# Tuning a nanobody against an addiction module toxin

The starting design is a 119-residue nanobody (VHH) modelled against an addiction module toxin from the Patescibacteria group. Computation supplies every structure here and every verdict on whether binding rises, falls or holds; nothing is measured.

Target sequence: MYSIIRTKAFERSYKRLKQSGMKEQVIDSLKNVIDTLASGKTLASNHRDHKLTGYFSEYRECHVRPNLLLVYQIDHGNLILILVDIGSHPYLFG

Starting nanobody: EVQLLESGGGLVQPGGSLRLSCAASGRISGFSSMAWFRQAPGKERELVSEIFLLGRTDYADSVKGRFTISRDNSKNTLYLQMNSLKPEDTAVYYCNAERQTLDDDYDYWGQGTLVTVSS

Predicted complex (target, then binder):
């Protein structure tokens, strides 16, 4: 079981999504993705989980939904999952 | 330990522009956010603008549309472009960088650069 860190950026973005009417189905999908990662398990292929490139190569992104991304960092040595941010591609990468 | 050094402050007339820079002694790609704060005499320090790890930005309502935060990861430098400056923008501007870990939040602060807007 990994320790989960929710960054201030993630918290603010998540709050914004909830206030805009995030559906229960989307919330459940996000929880399942986070629980899978925190268990140290690989996400199913439909989440298109992959390493970011360039200056962000320490981070990974996956698709909670086709246009809803979770960006995270995972340290398997220390059993830490960091939730970095969440949102659409244009929102996250501005 | 990372050091932040601000530059670009000065005296400018109302309506003028300035560009602030914040040079970091280390890689900025590891910070969860970087920000500009300001403190006018007799007032509390306030957030001006923030840029998050992946590039999204936020602005205080008082500067929205006039100020633009940006960064260059290859130069480890944060910028603040300030346009349409007003006397109420007069303050010492501070560069801030934040890294979050399991144990605690780490904040790094620059020494500040003075911006004076007066006729």
């Amino acid at each position: 079981m990994y320790s989960i860190i929710r960054t201030k950026a993630f918290e603010r973005s998540y709050k914004r999504l909830k206030q805009s009417g995030m559906k229960e189905q989307v919330i459940d999908s996000l929880k399942n993705v986070i629980d899978t990662l925190a268990s140290g398990k690989t996400l199913a292929s439909n989440h298109r989980d992959h390493k970011l490139t360039g200056y962000f190569s320490e981070y990974r992104e996956c698709h909670v939904r086709p246009n809803l991304l979770l960006v995270y960092q995972i340290d398997h040595g220390n059993l830490i999952l960091i939730l970095v941010d969440i949102g659409s591609h244009p929102y996250l990468f501005g | 330990e990372v050091q932040l050094l601000e530059s670009g402050g000065g005296l400018v007339q109302p309506g003028g522009s300035l560009r602030l820079s914040c040079a970091a002694s280390g890689r900025i790609s590891g910070f969860s956010s970087m920000a500009w704060f300001r403190q006018a005499p007799g007032k509390e320090r306030e957030l001006v603008s923030e840029i998050f790890l992946l590039g999204r930005t936020d602005y205080a309502d008082s500067v929205k549309g006039r100020f633009t935060i940006s960064r260059d990861n290859s130069k480890n430098t944060l910028y603040l472009q300030m346009n349409s400056l007003k006397p109420e923008d007069t303050a010492v501007y501070y560069c801030n960088a934040e890294r979050q870990t399991l144990d605690d939040d780490y904040d790094y602060w620059g020494q500040g650069t003075l911006v004076t807007v007066s006729s």

Numbering runs sequentially along each chain, with no antibody scheme applied. Mutations are always in the nanobody.

CDR2 makes much of the contact. Its F52 lies against target A9 and R12, L53 against target Y59, and L54 among target F56, V71 and F93. R56 forms a salt bridge with target D85 and hydrogen-bonds to target A9, S13, Y91 and L92. The nanobody's E50, D58 and E98 pair with target R12, R16 and K8, respectively, while L102 in CDR3 rests on target I5 and I80.

Each candidate is built from, and compared with, the best design so far, called the current lead.

## L54G

With L54G, predicted binding is greatly diminished. The leucine nestles among target F56, V71 and F93, whereas the glycine variant cannot be placed reliably. Removing the side chain probably leaves this hydrophobic patch unfilled.

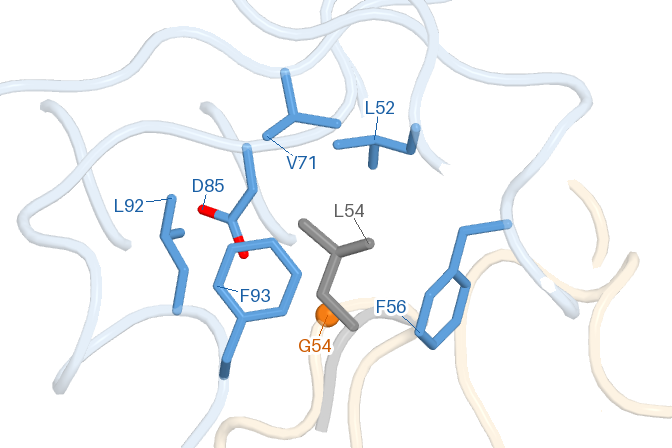
L54G laid onto the earlier design's pose near target F56, V71 and F93, with the old side chain gray, the new residue orange and target residues blue. Each close-up shows one of several predicted models, with close polar atoms joined by dashes; the text goes by what most predictions agree on, which may be fewer bonds.

## I28L

Relative to the current lead, I28L is expected to bind about the same. The isoleucine in CDR1 has no stable contact, while the leucine's backbone hydrogen-bonds to target Y55. Nanobody R27 and L53 also gain packing, but without clear benefit, so I28 stays.

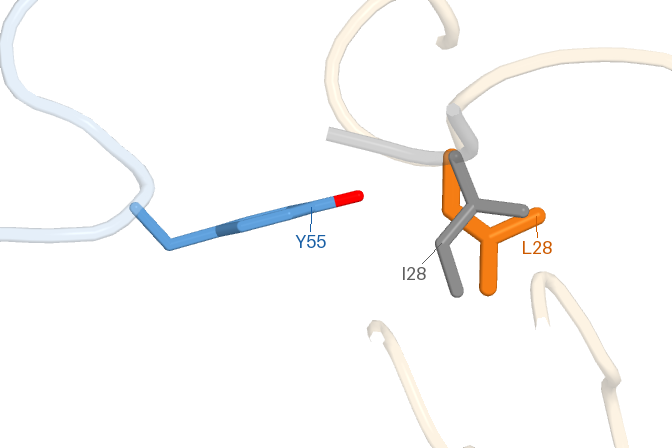
I28L beside target Y55.

## F52L

The F52L variant loses a great deal of predicted strength. The phenylalanine lies against target A9 and R12; with leucine, no dependable complex emerges. Hydrophobicity alone seems insufficient, perhaps because a flat ring stacks better against arginine.

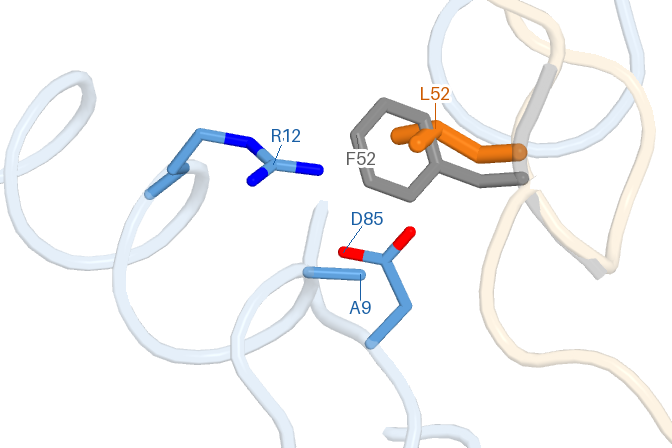
F52L with target A9, R12 and D85.

## F52W and L102Y

With F52W and L102Y, predicted binding is diminished. The original residues contact target A9 and R12, and I5 and I80, respectively, but the variant's placement is uncertain. Both replacements are bulkier, and either could spoil the fit.

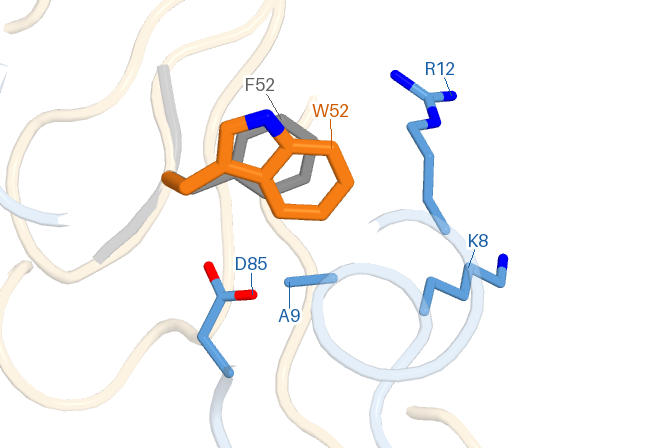
F52W with target K8, A9, R12 and D85.

## D105F

D105F should bind much like the current lead, according to the model. Unlike the aspartate, the new ring in CDR3 packs against target K8. However, nanobody Q100 loses its hydrogen bond to that residue's backbone, and L102 trades target I5 for D75. Gains and losses may cancel, and D105 stays.

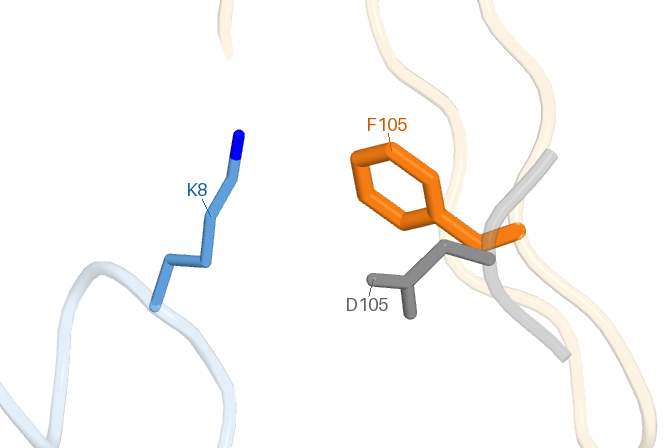
D105F beside target K8.

## R27N and G55S

Together, R27N and G55S weaken the predicted interaction. R27 has no lasting contact, G55 only grazes target L92, and the variant has no trustworthy binding position. The CDR2 turn may need glycine's flexibility, but neither mutation is tested alone.

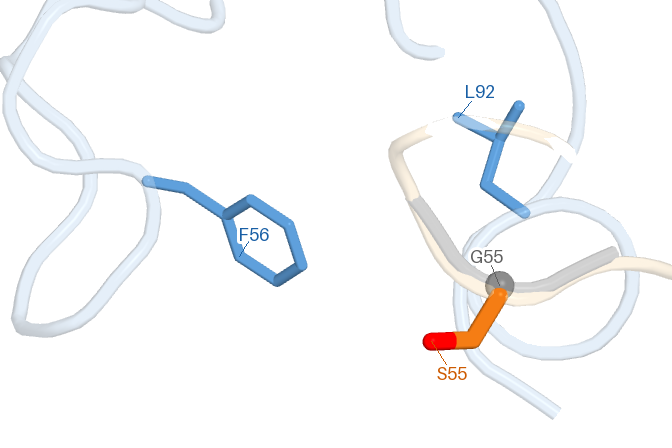
G55S near target F56 and L92.

## S29A

With S29A, predicted binding is roughly preserved. The serine only brushes target Y55 and Y59; alanine packs on the first and makes a backbone hydrogen bond to the second. Nanobody S32 gains contact with target T7, while R56 loses packing on target D85. The current lead is unchanged.

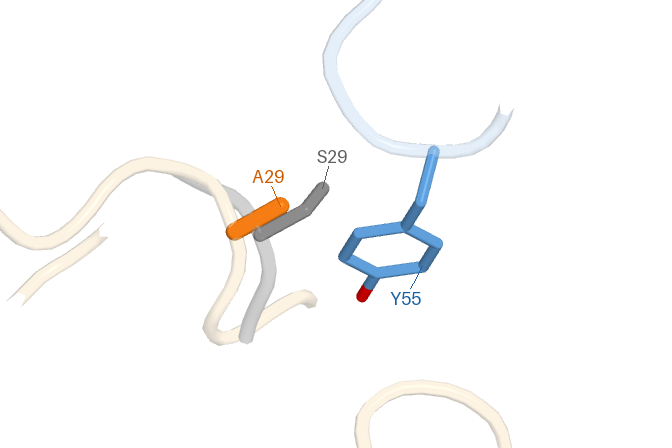
S29A beside target Y55.

## D104G

Relative to the current lead, D104G is predicted to bind better and is carried forward. Neither residue steadily touches the target, and nanobody R56 even loses its backbone hydrogen bond to target L92, so contacts do not explain the gain. Glycine might let CDR3 relax.

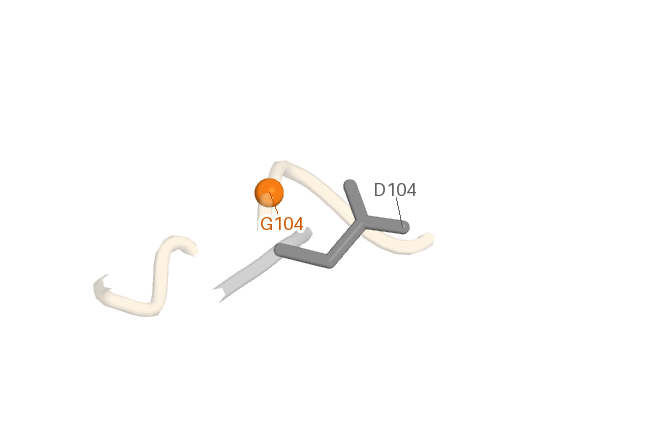
D104G, with no target residue close enough to draw.

## G30M and S33E

The variant carrying G30M and S33E loses predicted strength. Methionine gives up the glycine's faint contact with target Y59, while glutamate, unlike the serine, packs against target K8 and forms a salt bridge. Either mutation could be responsible: a new charge pair does not guarantee a gain.

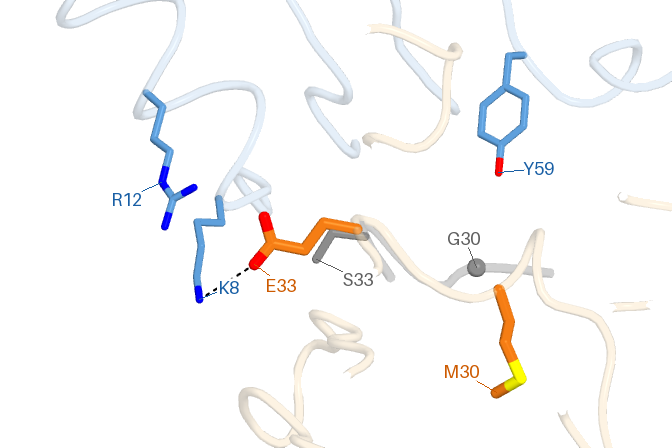
S33E and G30M with target K8, R12 and Y59.

## F52H and G104D

With F52H and G104D, predicted binding falls sharply. Histidine replaces the ring lying on target A9, aspartate returns to a position away from the target, and no convincing complex forms. The reversal undoes an earlier gain, so histidine's share is unclear here.

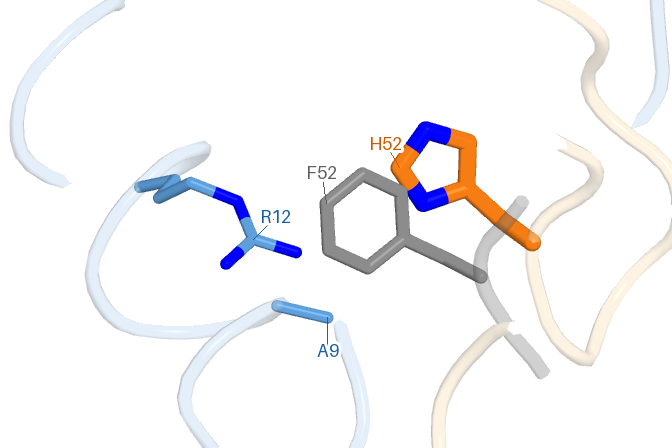
F52H with target A9 and R12.

## S32I

S32I is expected to bind better and becomes the current lead. The serine packs on target T7; isoleucine keeps that contact and reaches target V84, plausibly covering more nonpolar surface. Nanobody S33 gains a hydrogen bond to target K8 and R56 recovers its backbone bond to target L92, although L54 and L102 lose some packing.

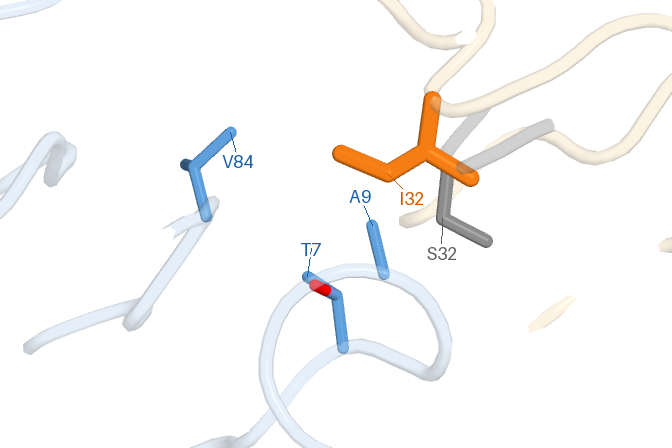
S32I with target T7, A9 and V84.

## S33R and N96Y

Combining S33R and N96Y costs predicted strength. Arginine gives up the serine's hydrogen bond to target K8 and sits near the like charge of target R12. Tyrosine loses the asparagine's slight touch on K8, and nanobody E50 loses its salt bridge there. Repulsion is plausible, though the two mutations cannot be separated.

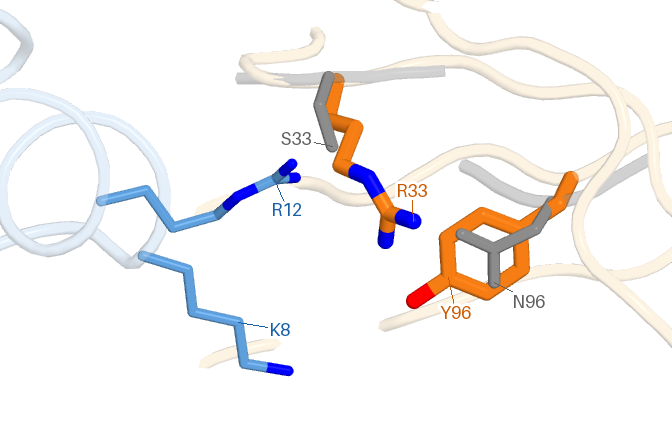
S33R and N96Y with target K8 and R12.

## E50Y and G55A

With E50Y and G55A, predicted binding is greatly diminished, and the variant cannot be positioned with confidence. Tyrosine removes the charge that pairs with target K8 and R12. Alanine adds a methyl group where glycine skims target L92, F93 and G94. Either could be costly.

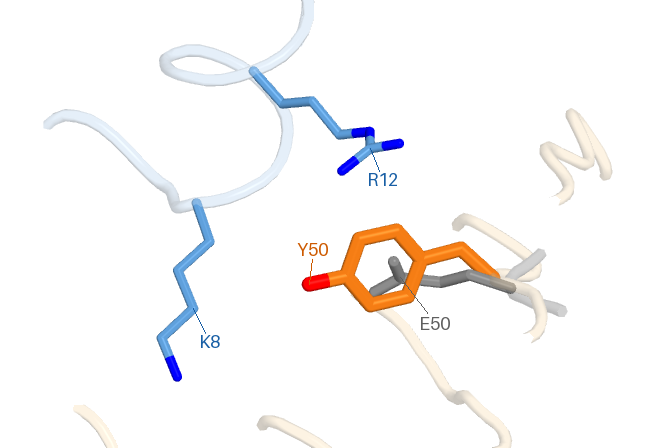
E50Y with target K8 and R12.

## F52H

On its own, F52H is predicted to bind far worse than the current lead. Phenylalanine packs on target A9, whereas the smaller, more polar histidine only grazes A9 and R12. Nanobody S33 and E50 lose their bonds to target K8, although D105 gains one. A ring as such is apparently not enough.

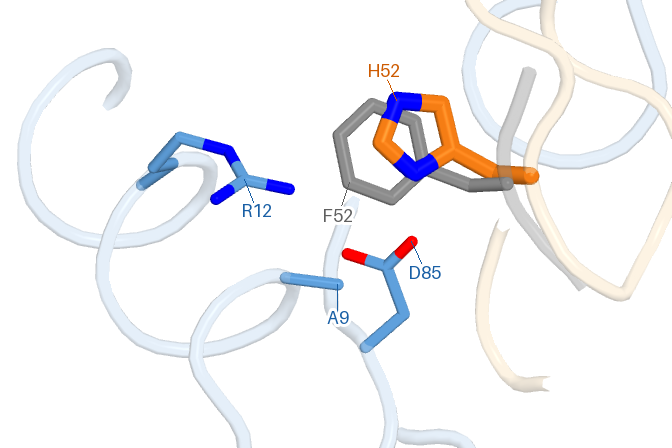
F52H with target A9, R12 and D85.

## L54G

Tried in the current lead, L54G again loses much of the predicted strength. The leucine now contacts target F56, V71, L92 and F93, and without it the model finds no reliable arrangement. The same result in two backgrounds suggests that this side chain is an anchor.

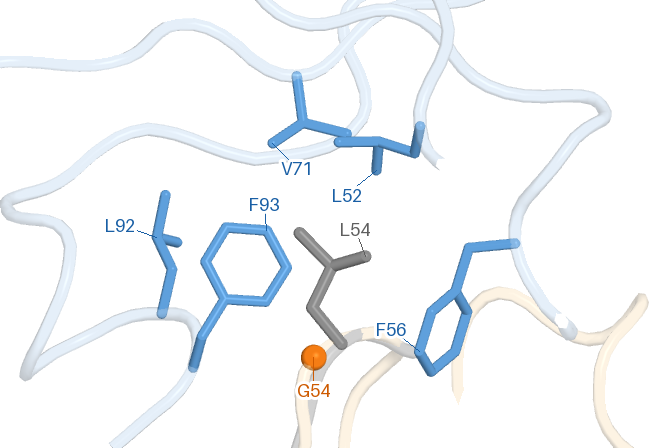
L54G with target L52, F56, V71, L92 and F93.

## D58E

With D58E, predicted binding is enhanced, and the mutation is kept. In the current lead the aspartate pairs with target R12; glutamate, one carbon longer, reaches both R12 and R16. That reach may explain the gain, which comes even as nanobody I32 loses contact with target V84.

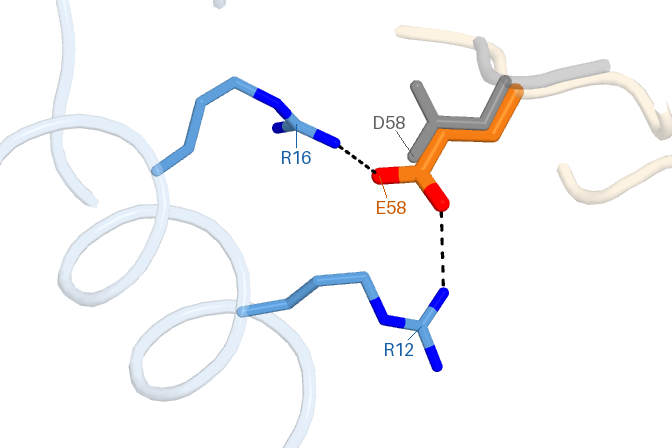
D58E with target R12 and R16.

## T101G and Y106I

The variant with T101G and Y106I is expected to bind better, so both are carried forward. Neither original residue holds a stable contact; afterwards, glycine just brushes target I5 and isoleucine still makes none. The contacts offer no explanation, and neither mutation can be credited alone.

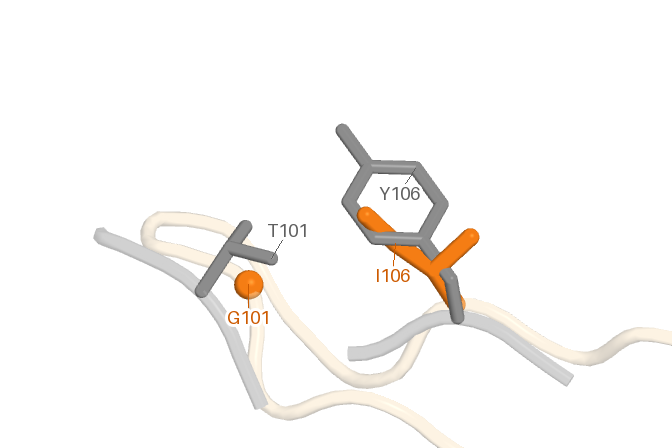
T101G and Y106I, with no target residue close enough to draw.

## F52Y

The F52Y variant roughly keeps the predicted strength of the current lead. Tyrosine retains the packing on target A9 and hydrogen-bonds to target R12 in place of packing on it, while nanobody E58 loses its salt bridge to R12. The shared six-membered ring probably explains the tolerance. F52 stays.

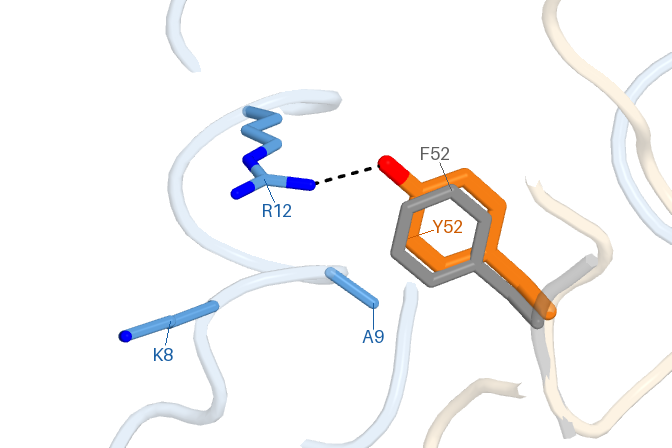
F52Y with target K8, A9 and R12.

## S29N and E98D

With S29N and E98D, predicted binding is enhanced, and both are kept. Asparagine preserves the serine's packing on target Y55 and adds a hydrogen bond to its backbone. Aspartate, like the glutamate, packs and pairs with target K8. Nanobody I32 gains contact with target A9, while R56 loses packing on target D85. Either mutation could supply the benefit.

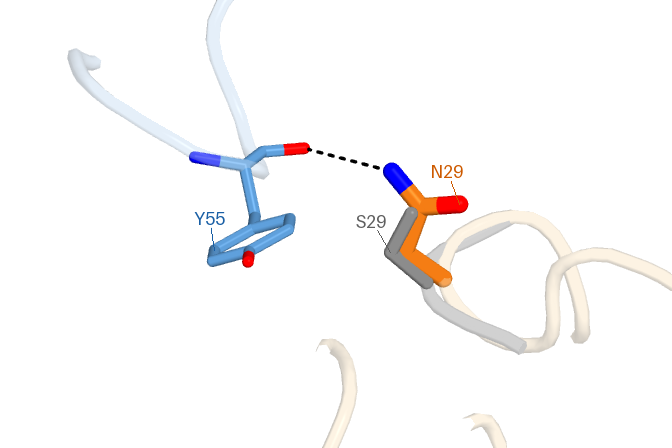
S29N beside target Y55.

## The final design

That candidate is the best overall, carrying S29N, S32I, D58E, E98D, T101G, D104G and Y106I. It is predicted to bind far better than the starting design, and its interface is modelled with confidence.

Final nanobody: EVQLLESGGGLVQPGGSLRLSCAASGRINGFISMAWFRQAPGKERELVSEIFLLGRTEYADSVKGRFTISRDNSKNTLYLQMNSLKPEDTAVYYCNADRQGLDGDIDYWGQGTLVTVSS

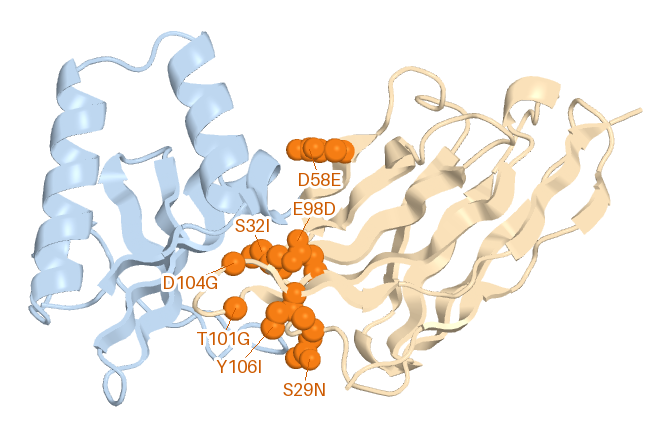
The final complex, with the target pale blue, the nanobody pale orange and side chains that differ from the start as orange spheres.

## What this target wants from a binder

The predictions favor a hydrophobic anchor, leucine here, at nanobody position 54 against target F56, V71, L92 and F93. At position 52 they favor phenylalanine or tyrosine over target A9, and at 32, isoleucine beside target T7 and A9.

Target K8 and R12 appear to suit acidic partners, supplied by nanobody E50, E58 and D98, with S33 hydrogen-bonding to K8. Position 58 does better with the longer glutamate. Nanobody R56 keeps its salt bridge to target D85 and its hydrogen-bond network, though it is never mutated, so its importance is inferred. At the edges, nanobody N29 and N73 meet target Y55, and L102 meets target I80. Glycine is favored at 104, without any steady contact.

The predictions argue most clearly against glycine at 54 and leucine or histidine at 52. Tryptophan at 52, a charge at 33, loss of the acid at 50 and replacement of G55 also warrant caution, although each fares poorly only alongside another mutation.